The target is a bacterial glycine cleavage T protein (aminomethyl transferase): MNVEWRDFLERAGAHWDSDSVIHFGQLDAESNAALRGDVCCDLSHLGLIAVHGPDAERFLQGQLTCDVRQVTPEHSLIGAHCNPKGRAVADFRLFQREDAYFLELPRTMVDPLLLRLCKYLLRAKAVLENASDALARIGVAGPNAASLLESAMGAVPATVNSVIAADNMIVIRLPGLQPRFELHGAARELGAIWNALARDLVPVGTESWRLLDILAGIPTIYPATMEAFVPQMINLQQLDGISFQKGCYTGQEIVARTHHLGKLKRRMYLARVDSATPPRPGDPLFSPQADASQSAGQLADACRHPNGGYAVLAVALIECAEQGELRLGDAGGPVLQLEPLPYEFDGAA

The starting design is an 87-residue minibinder: SLKDFFDLLKEFVDSGNYDLEEFQSKLEELYDNFDPDDFDSEEYFSYSKSFDFSFLDNDDDDDYNEDGAELYELFQIYILDIQLQKR

Modelled complex:
């Protein structure tokens, strides 16, 4: 973590678990504030890969599921990098700043993804580097987040994925039931915005922010789920994260066949589960409707819910999820209670 | 030609030859003699759609054929660089 930013967070009352801010006082109260009110969060649990050089755009266009040409200083996208079998190694938010592209993903995935991408630099005039500590990152969310940021900075992005530059920072609008934003910049500028809004925003820990991501139906790949899913299994097509109108990219043969053949058997679902132990990405799912030789699915993500139990994103057989039941772990495990995602598969235009 | 790249891949797959150094050496020969301006993504997709990718799979154990995945990754490294170099 940037030392100046860590010092700022210490003065703001952060409580740490290793390099992550777990809370600023009490986790459940913070998560309730995130669901109902206006909050700010340190996003240092996320890291950055920077890609720059005269071939940066063309290089990324050959590596990613999204159309990199649509990523501009004013527009960001979600995307993925796939292995040769069309399984996502990682997914991320891709944005542009100062003539460089940035892939934003969990810090634990930065080095694995960086090593994979570097294999493809045969003759490309592009440079890839871990830029996680080059910028600080904060989240701002809530019913008044847009008006509060506009008052402090002059403007905010109007639509999901839009980006603006202000005061040597960038602001990205994220999906969510409430207005939700991500700010990237130097520690001093972000600290000034944080302090200017401190009376209006409740500081919350990383788990509260992950809860907002899960409820927004945003997939995240962690080490335990690397290469576990084709991009359609984690709903990336519903998030504008897959282009079917571009040239070649890694793993495209399988991703394209899944789309054209209409043979997707697994989908990501939002659910609640009342588990005695914390569920984790990669945890298996059971269904009475699944064949004994066939996995019913696994969790993509999980987070404590302040009203009890956990919110999870579950990648599971469509038949089991929609016409049967899903249980965490095994036949004796707790039942997943499905909840609607904030986006639709039919009529997603 | 892009056909030559797919023929080379088929040769190694059909013979069960997963020698990455040998494959890479032959890929480099094709790559060095290919004019990037001749790359056509629709032609590539045509060959790709008809190609048998079952060598990436094994019975019920996806970890079984890591060599197939590595072979195909080398293939993609060279193809994607050709696409990148096209003006």
């Amino acid at each position: 973590m940037n030392v100046e930013w860590r010092d700022f967070l210490e003065r703001a009352g952060a409580h740490w678990d290793s390099d992550s801010v777990i809370h600023f006082g009490q986790l459940d109260a913070e998560s309730n504030a995130a669901l109902r009110g206006d909050v700010c969060c340190d996003l240092s649990h996320l890291g950055l890969i920077a890609v720059h050089g005269p071939d940066a755009e063309r290089f990324l266009q050959g590596q990613l599921t999204c159309d990199v040409r649509q990523v501009t200083p004013e527009h960001s996208l979600i995307g993925a990098h796939c292995n040769p079998k069309g399984r996502a190694v990682a997914d991320f938010r891709l944005f542009q700043r100062e003539d460089a592209y940035f892939l934003e993903l969990p810090r634990t995935m930065v080095d694995p993804l960086l090593l994979r991408l570097c294999k493809y630099l045969l003759r490309a005039k592009a440079v890839l580097e871990n830029a996680s500590d080059a910028l600080a990152r904060i989240g701002v969310a809530g019913p008044n987040a847009a008006s509060l940021l506009e008052s402090a900075m002059g403007a905010v992005p109007a639509t999901v994925n839009s980006v603006i530059a202000a005061d040597n920072m960038i602001v990205i609008r994220l999906p969510g039931l409430q207005p939700r934003f991500e700010l990237h910049g130097a520690a001093r500028e972000l600290g000034a915005i944080w302090n200017a809004l401190a009376r209006d925003l409740v500081p919350v820990g990383t788990e509260s922010w992950r809860l907002l991501d899960i409820l927004a139906g945003i997939p995240t790949i962690y080490p335990a789920t690397m290469e576990a899913f084709v991009p359609q299994m984690i709903n990336l097509q519903q998030l504008d994260g897959i282009s079917f109108q571009k040239g070649c990219y890694t793993g495209q043969e399988i991703v394209a066949r899944t789309h054209h053949l209409g043979k997707l058997k697994r989908r990501m679902y939002l659910a609640r589960v009342d588990s005695a132990t914390p569920p984790r990405p990669g945890d298996p799912l059971f269904s009475p409707q699944a064949d004994a030789s066939q996995s019913a699915g696994q969790l993509a993500d999980a987070c404590r819910h302040p009203n009890g139990g956990y919110a999870v994103l579950a990648v599971a057989l469509i038949e089991c999820a929609e016409q049967g039941e899903l249980r965490l772990g095994d036949a004796g495990g707790p039942v997943l209670q499905l909840e609607p995602l904030p986006y639709e598969f039919d009529g997603a235009a | 030609s892009l056909k030559d790249f797919f023929d080379l891949l088929k040769e190694f797959v059909d013979s069960g030859n997963y020698d990455l150094e040998e494959f890479q050496s032959k890929l480099e020969e094709l790559y060095d003699n290919f004019d990037p301006d001749d790359f056509d993504s629709e032609e590539y997709f045509s060959y790709s759609k008809s190609f048998d990718f079952s060598f990436l799979d094994n019975d019920d154990d996806d970890d079984y054929n890591e060599d197939g995945a590595e072979l195909y990754e080398l293939f993609q490294i060279y193809i994607l660089d050709i696409q990148l170099q096209k003006r």

The target site combines helical residues, including Arg58, Lys119, Tyr120 and Glu253, with loops carrying Pro84–Lys85, Leu122–Ala124 and Lys246–Gly251. The binder's fourth helix supplies most of the contacts, joined by side chains from its second and third helices and nearby loops. All structures and outcomes here are computed, and none has been checked by experiment.

## Trial 1: K49D and Y72L

Binder Lys49, in helix 3, has no stable contact, while Tyr72, in helix 4, rests on target Pro84 and hydrogen-bonds to Glu253. With both mutations, predicted binding is essentially unchanged, and the starting design remains the running best. Asp49 grazes target Arg257, and Leu72 keeps only the Pro84 contact. The hydrogen bond may be dispensable, though the paired mutation could mask its loss.

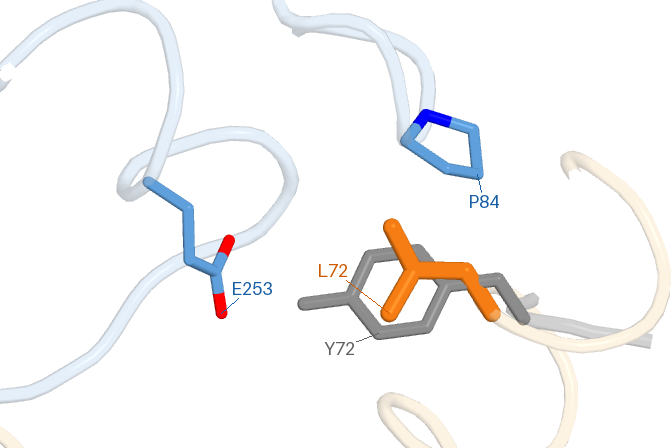
Y72L beside target Pro84 and Glu253, with the old side chain gray, the new one orange and target residues blue. Here and below, any dashes link polar atoms that lie close in one sampled model; a bond that most other predictions lack is treated as absent in the text.

## Trial 2: Q76L

Gln76, in binder helix 4, hydrogen-bonds to target Glu253. Leucine makes the modelled interaction stronger, and this design becomes the running best. Leu76 packs against target Pro84, while binder Glu73 loses its salt bridge to target Arg116. Covering the nonpolar proline ring is probably worth more than these polar contacts.

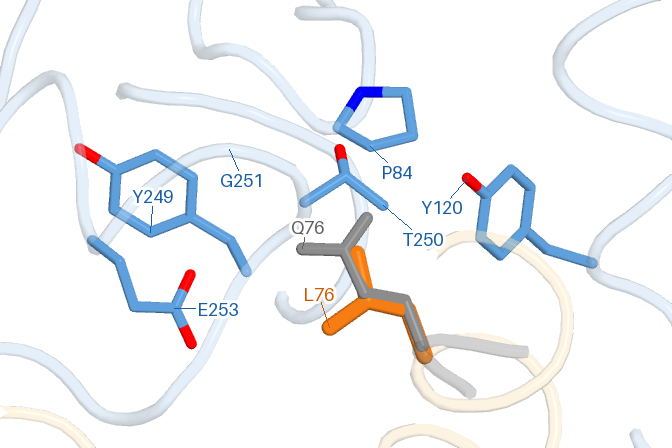
Q76L among target Pro84, Tyr120, Thr250 and Glu253.

## Trial 3: D57G

Asp57 lies in a binder loop without a lasting target partner. Predicted binding holds level with glycine, which is not kept. Gly57 only brushes target Lys85, so there seems little to gain or lose.

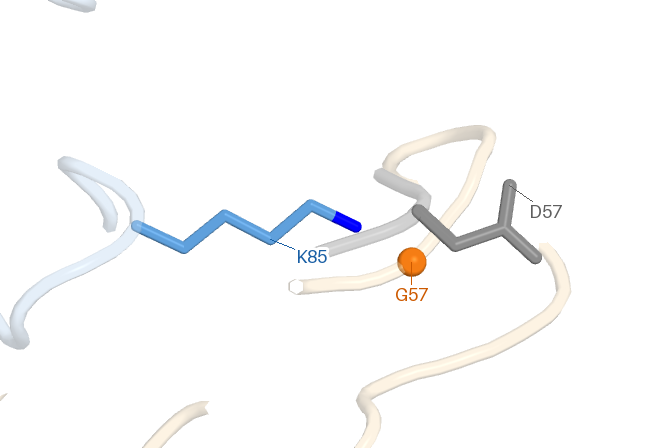
D57G near target Lys85.

## Trial 4: N58Y

The binder's next loop residue, Asn58, also lacks a stable contact. The modelled interaction is about the same with tyrosine, and the running best stands. Tyr58 does pack against target Ile254, but an added contact from a potentially mobile loop may be worth little.

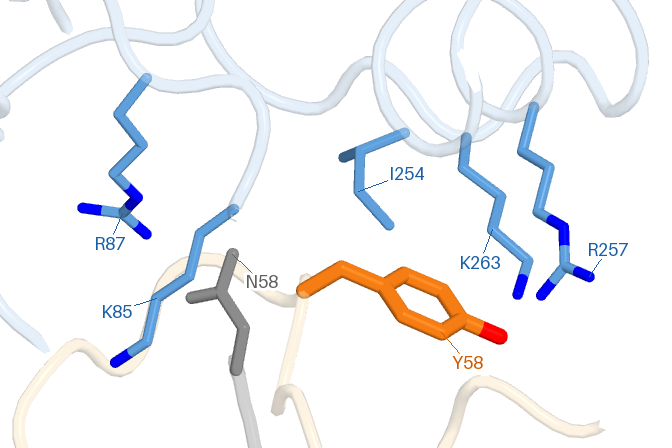
N58Y with target Lys85, Ile254 and Arg257.

## Trial 5: A69P

Binder Ala69, in helix 4, lightly touches target Pro84. Proline leaves predicted binding much as it was and is set aside. Pro69 meets target Lys85 as binder Tyr64 loses it, possibly an even trade.

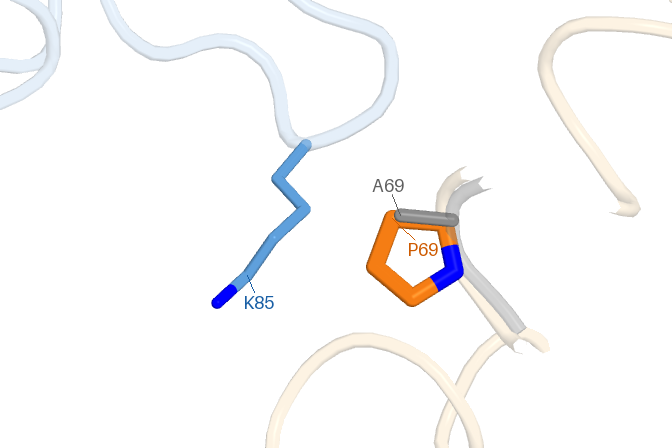
A69P beside target Lys85.

## Trial 6: Y44R

Tyr44, in binder helix 3, lies against target Cys248 and hydrogen-bonds to Glu253. With arginine, predicted binding is weaker, so tyrosine stays. Arg44 retains Cys248 and forms a salt bridge with Glu253, but binder Phe45 and Leu80 lose target Gln252 and Gly62, respectively. The rigid ring likely supports surrounding packing better than a flexible, charged chain.

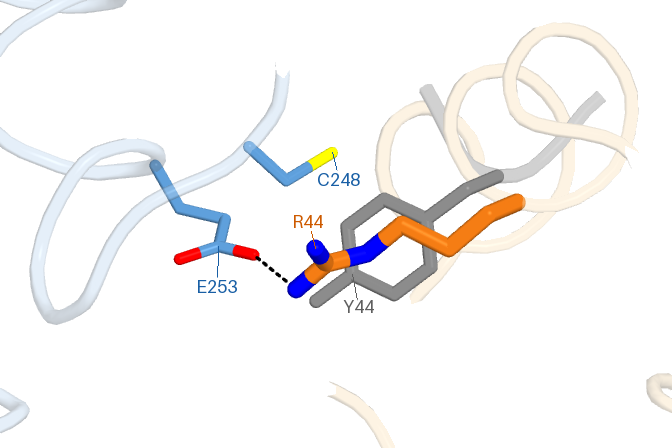
Y44R with target Cys248 and Glu253.

## Trial 7: L56E and Q85Y

Binder loop residue Leu56 holds target Lys85 through packing and a backbone hydrogen bond. Gln85, in binder helix 4, skims target Arg123 and Ala124. The modelled interaction gets weaker, and neither mutation is kept. Glu56 shifts to target Ile254, while Tyr85 packs on Arg123 and hydrogen-bonds to its backbone and to Asp55. Binder Phe45, Phe53 and Leu84 also shed contacts, suggesting a wider disturbance that cannot be assigned to either mutation alone.

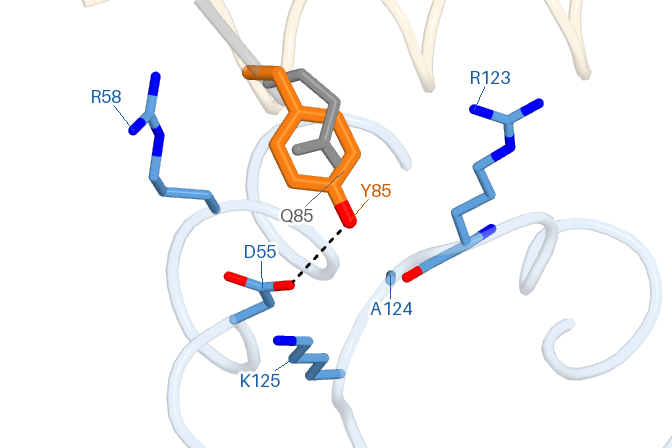
Q85Y near target Asp55, Arg58, Arg123 and Ala124.

## Trial 8: D60H

Asp60, in a binder loop, makes glancing contact with target Lys265 and Arg266. Histidine brings no real change in predicted binding and is not adopted. His60 has no stable partner, and binder Leu56 stops packing on target Lys85. Neither loss appears to matter much.

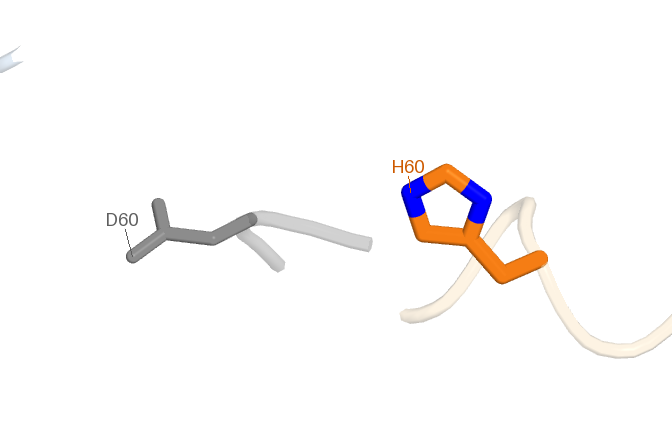
D60H, with the old binder laid onto the new pose and no target residue close enough to draw.

## Trial 9: Y72F and L84V

In binder helix 4, Tyr72 contacts target Pro84 and hydrogen-bonds to Glu253. Leu84 sits against target Asp55, Arg58, Phe59 and Ala124, with a backbone hydrogen bond to Arg58. Predicted binding is stronger, and both mutations join Q76L in the running best.

Phe72 packs on Pro84 and Glu253 without the hydrogen bond, and Val84 gives up only Phe59. Binder Asp81 gains packing on target Arg123 and a hydrogen bond to the Ala124 backbone. The smaller valine may let the helix settle closer, but the two mutations are not tested separately.

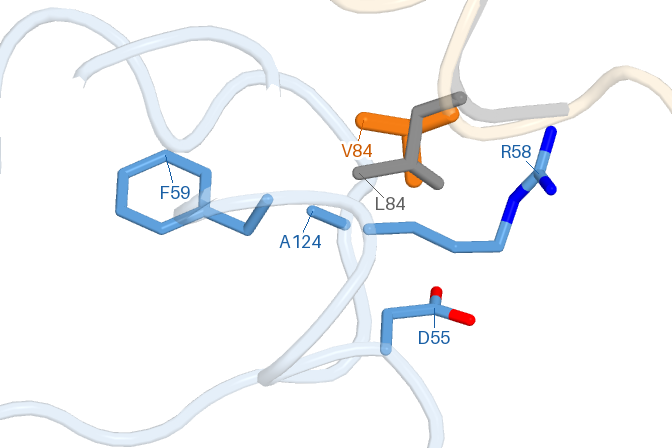
L84V among target Asp55, Arg58, Phe59 and Ala124.

## Trial 10: F45H and A69V

Phe45, in binder helix 3, covers target Gly247, Cys248 and Gln252, while binder Ala69 grazes target Pro84. The modelled interaction stays about level, and the pair is not carried forward. His45 keeps only a faint touch on Gln252, and binder Leu56 loses its hydrogen bond to target Lys85. Val69 now packs on Pro84, perhaps offsetting those losses.

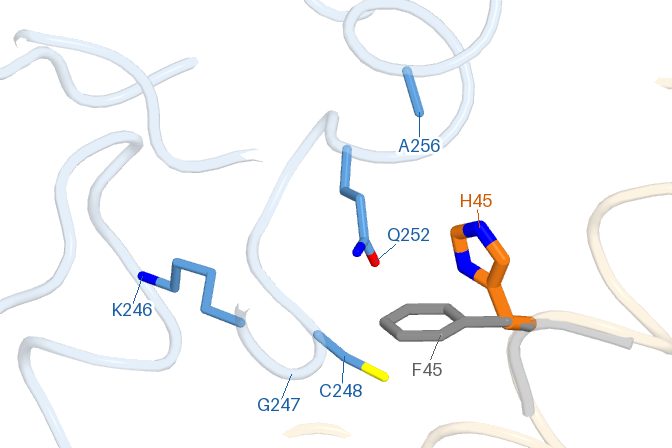
F45H near target Gly247, Cys248 and Gln252.

## Trial 11: L76I

Binder Leu76 rests on target Pro84. Its isomer gives weaker predicted binding, so leucine remains. Ile76 leaves Pro84 and only skims target Tyr120, Thr250 and Glu253, while binder Ile77 loses target Lys119. Shape seems to matter as well as hydrophobicity, since isoleucine branches closer to the backbone and may not reach the proline.

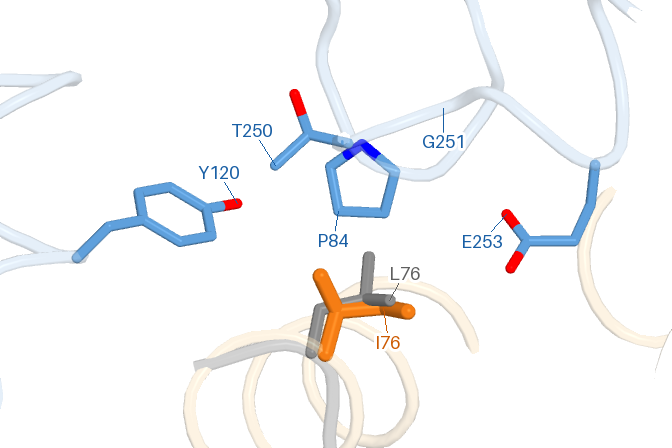
L76I among target Pro84, Tyr120, Thr250 and Glu253.

## Trial 12: F39S

Phe39 reaches from a binder loop to target Cys248. Serine makes the modelled interaction weaker and is discarded. Ser39 has no stable contact, and binder Phe45 loses target Gln252. The ring probably both covers the cysteine and braces neighboring aromatic residues.

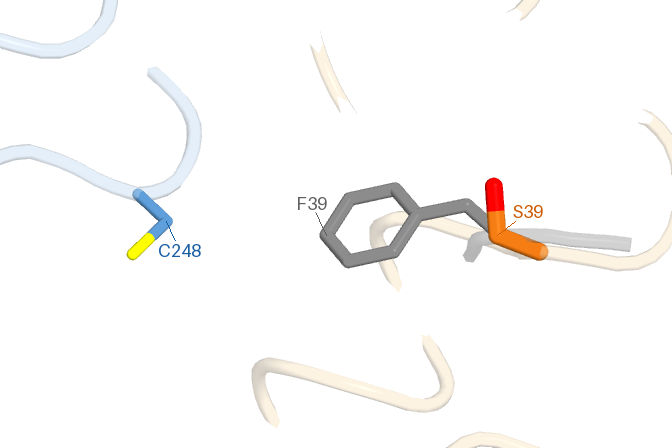
F39S near target Cys248.

## Trial 13: S41D and E73I

Ser41, in binder helix 3, brushes target Gly247 and Cys248. Binder Glu73, in helix 4, packs on target Pro84 and Tyr120, forms a salt bridge with Lys119 and hydrogen-bonds to Tyr120. Predicted binding is weaker for the pair, leaving the running best in place.

Asp41 touches what serine did, while Ile73 keeps the packing but neither polar bond. Binder Leu56 also loses its hydrogen bond, and Leu76 and Leu80 lose packing. The missing carboxylate at 73 is a plausible cause, although Asp41 may contribute.

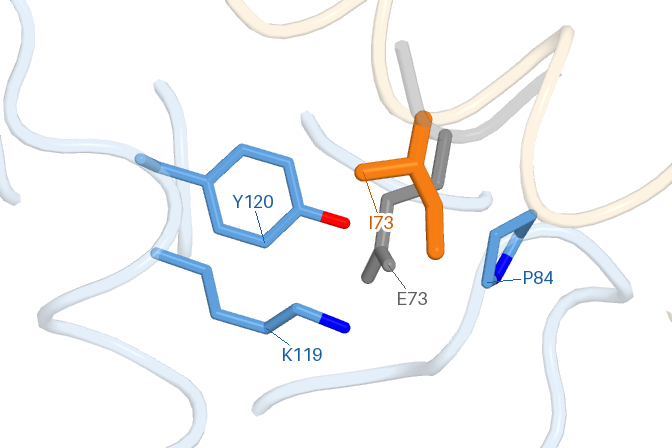
E73I with target Pro84, Lys119 and Tyr120.

## Trial 14: Y44L and F51Y

Binder Tyr44 packs against target Cys248 and Glu253, hydrogen-bonding to the latter, and binder loop residue Phe51 grazes target Arg257. Together the mutations make the modelled interaction weaker, and both are dropped. Neither new residue holds a contact. Binder Phe39 and Phe45 both lose Cys248, and Phe45 also loses Gly247, though binder Gln85 gains a hydrogen bond to the target Arg123 backbone. As with Y44R, removing the ring seems to loosen nearby packing, but F51Y may share the cost.

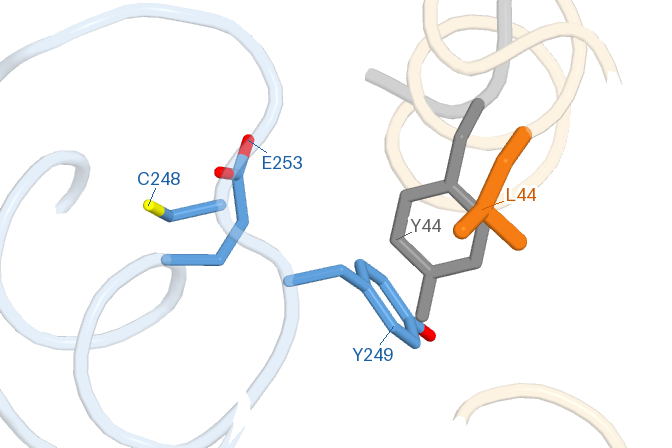
Y44L near target Cys248, Tyr249 and Glu253.

## Trial 15: R87K

The binder's C-terminal Arg87 lightly touches target Arg58. Predicted binding is comparable with lysine, so the running best is retained. Lys87 forms a salt bridge with target Asp55, and binder Gln85 hydrogen-bonds to the target Arg123 backbone. Polar bonds at a chain end may gain little against competing water.

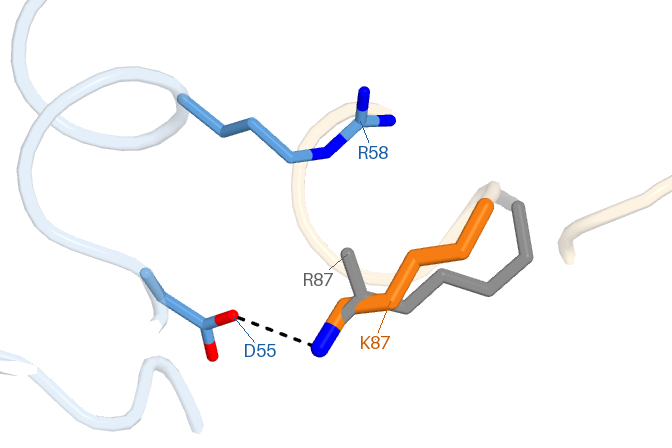
R87K with target Asp55 and Arg58.

## Trial 16: Y31R and E73G

Tyr31, in binder helix 2, lies on target Leu122 and Arg123, while binder Glu73 engages target Pro84, Lys119 and Tyr120. The modelled interaction gets weaker, and neither mutation is adopted. Arg31 loses Leu122 and puts positive charge against Arg123, and Gly73 only brushes Pro84 and Tyr120. Binder Glu28 and Gln85 gain polar bonds to Arg123, but binder Asp81 and Gln83 lose hydrogen bonds. Charge repulsion, the missing carboxylate and glycine's poor fit in helices could all contribute.

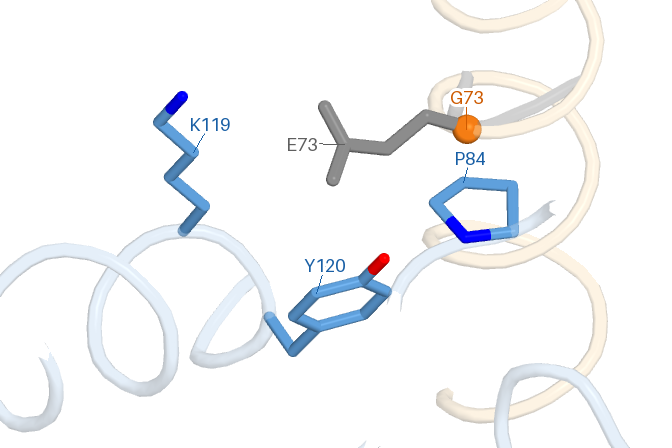
E73G near target Pro84, Lys119 and Tyr120.

## The overall best

The best design comes from trial 9 and carries Y72F, Q76L and L84V: SLKDFFDLLKEFVDSGNYDLEEFQSKLEELYDNFDPDDFDSEEYFSYSKSFDFSFLDNDDDDDYNEDGAELFELFLIYILDIQVQKR

Its predicted binding is far stronger than the starting design's, and the interface is modelled with confidence.

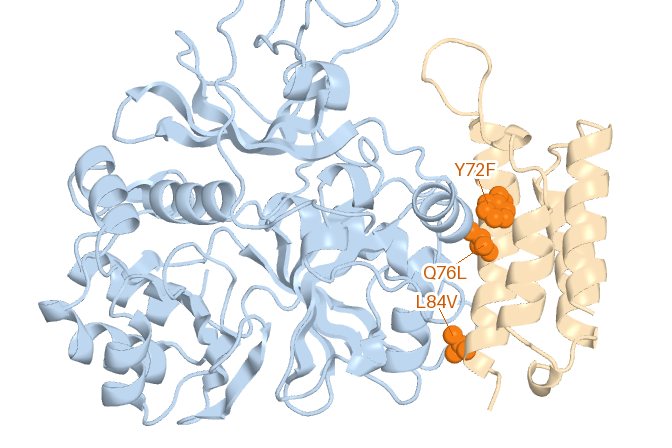
The whole final complex, with the target pale blue, the binder pale orange and side chains that differ from the start as orange spheres.

## What this target wants

The predictions favor an interface built on binder helix 4. Position 76 prefers leucine against target Pro84 over glutamine or isoleucine, and Phe72 with Val84 is favored as a pair. Glutamate at 73 suits target Lys119 and Tyr120, although it is only ever replaced alongside another mutation. Binder Ile77, Leu80, Asp81 and Gln83 supply further packing and hydrogen bonds, but their alternatives are untested.

Around target Cys248, the predictions favor aromatic rings at binder positions 39 and 44, with position 45 apparently more tolerant. They argue against a small polar residue at 39, trading Tyr44 for a salt bridge and, less certainly, placing positive charge at 31 beside target Arg123. New contacts from binder positions 58 and 87 bring no clear predicted gain.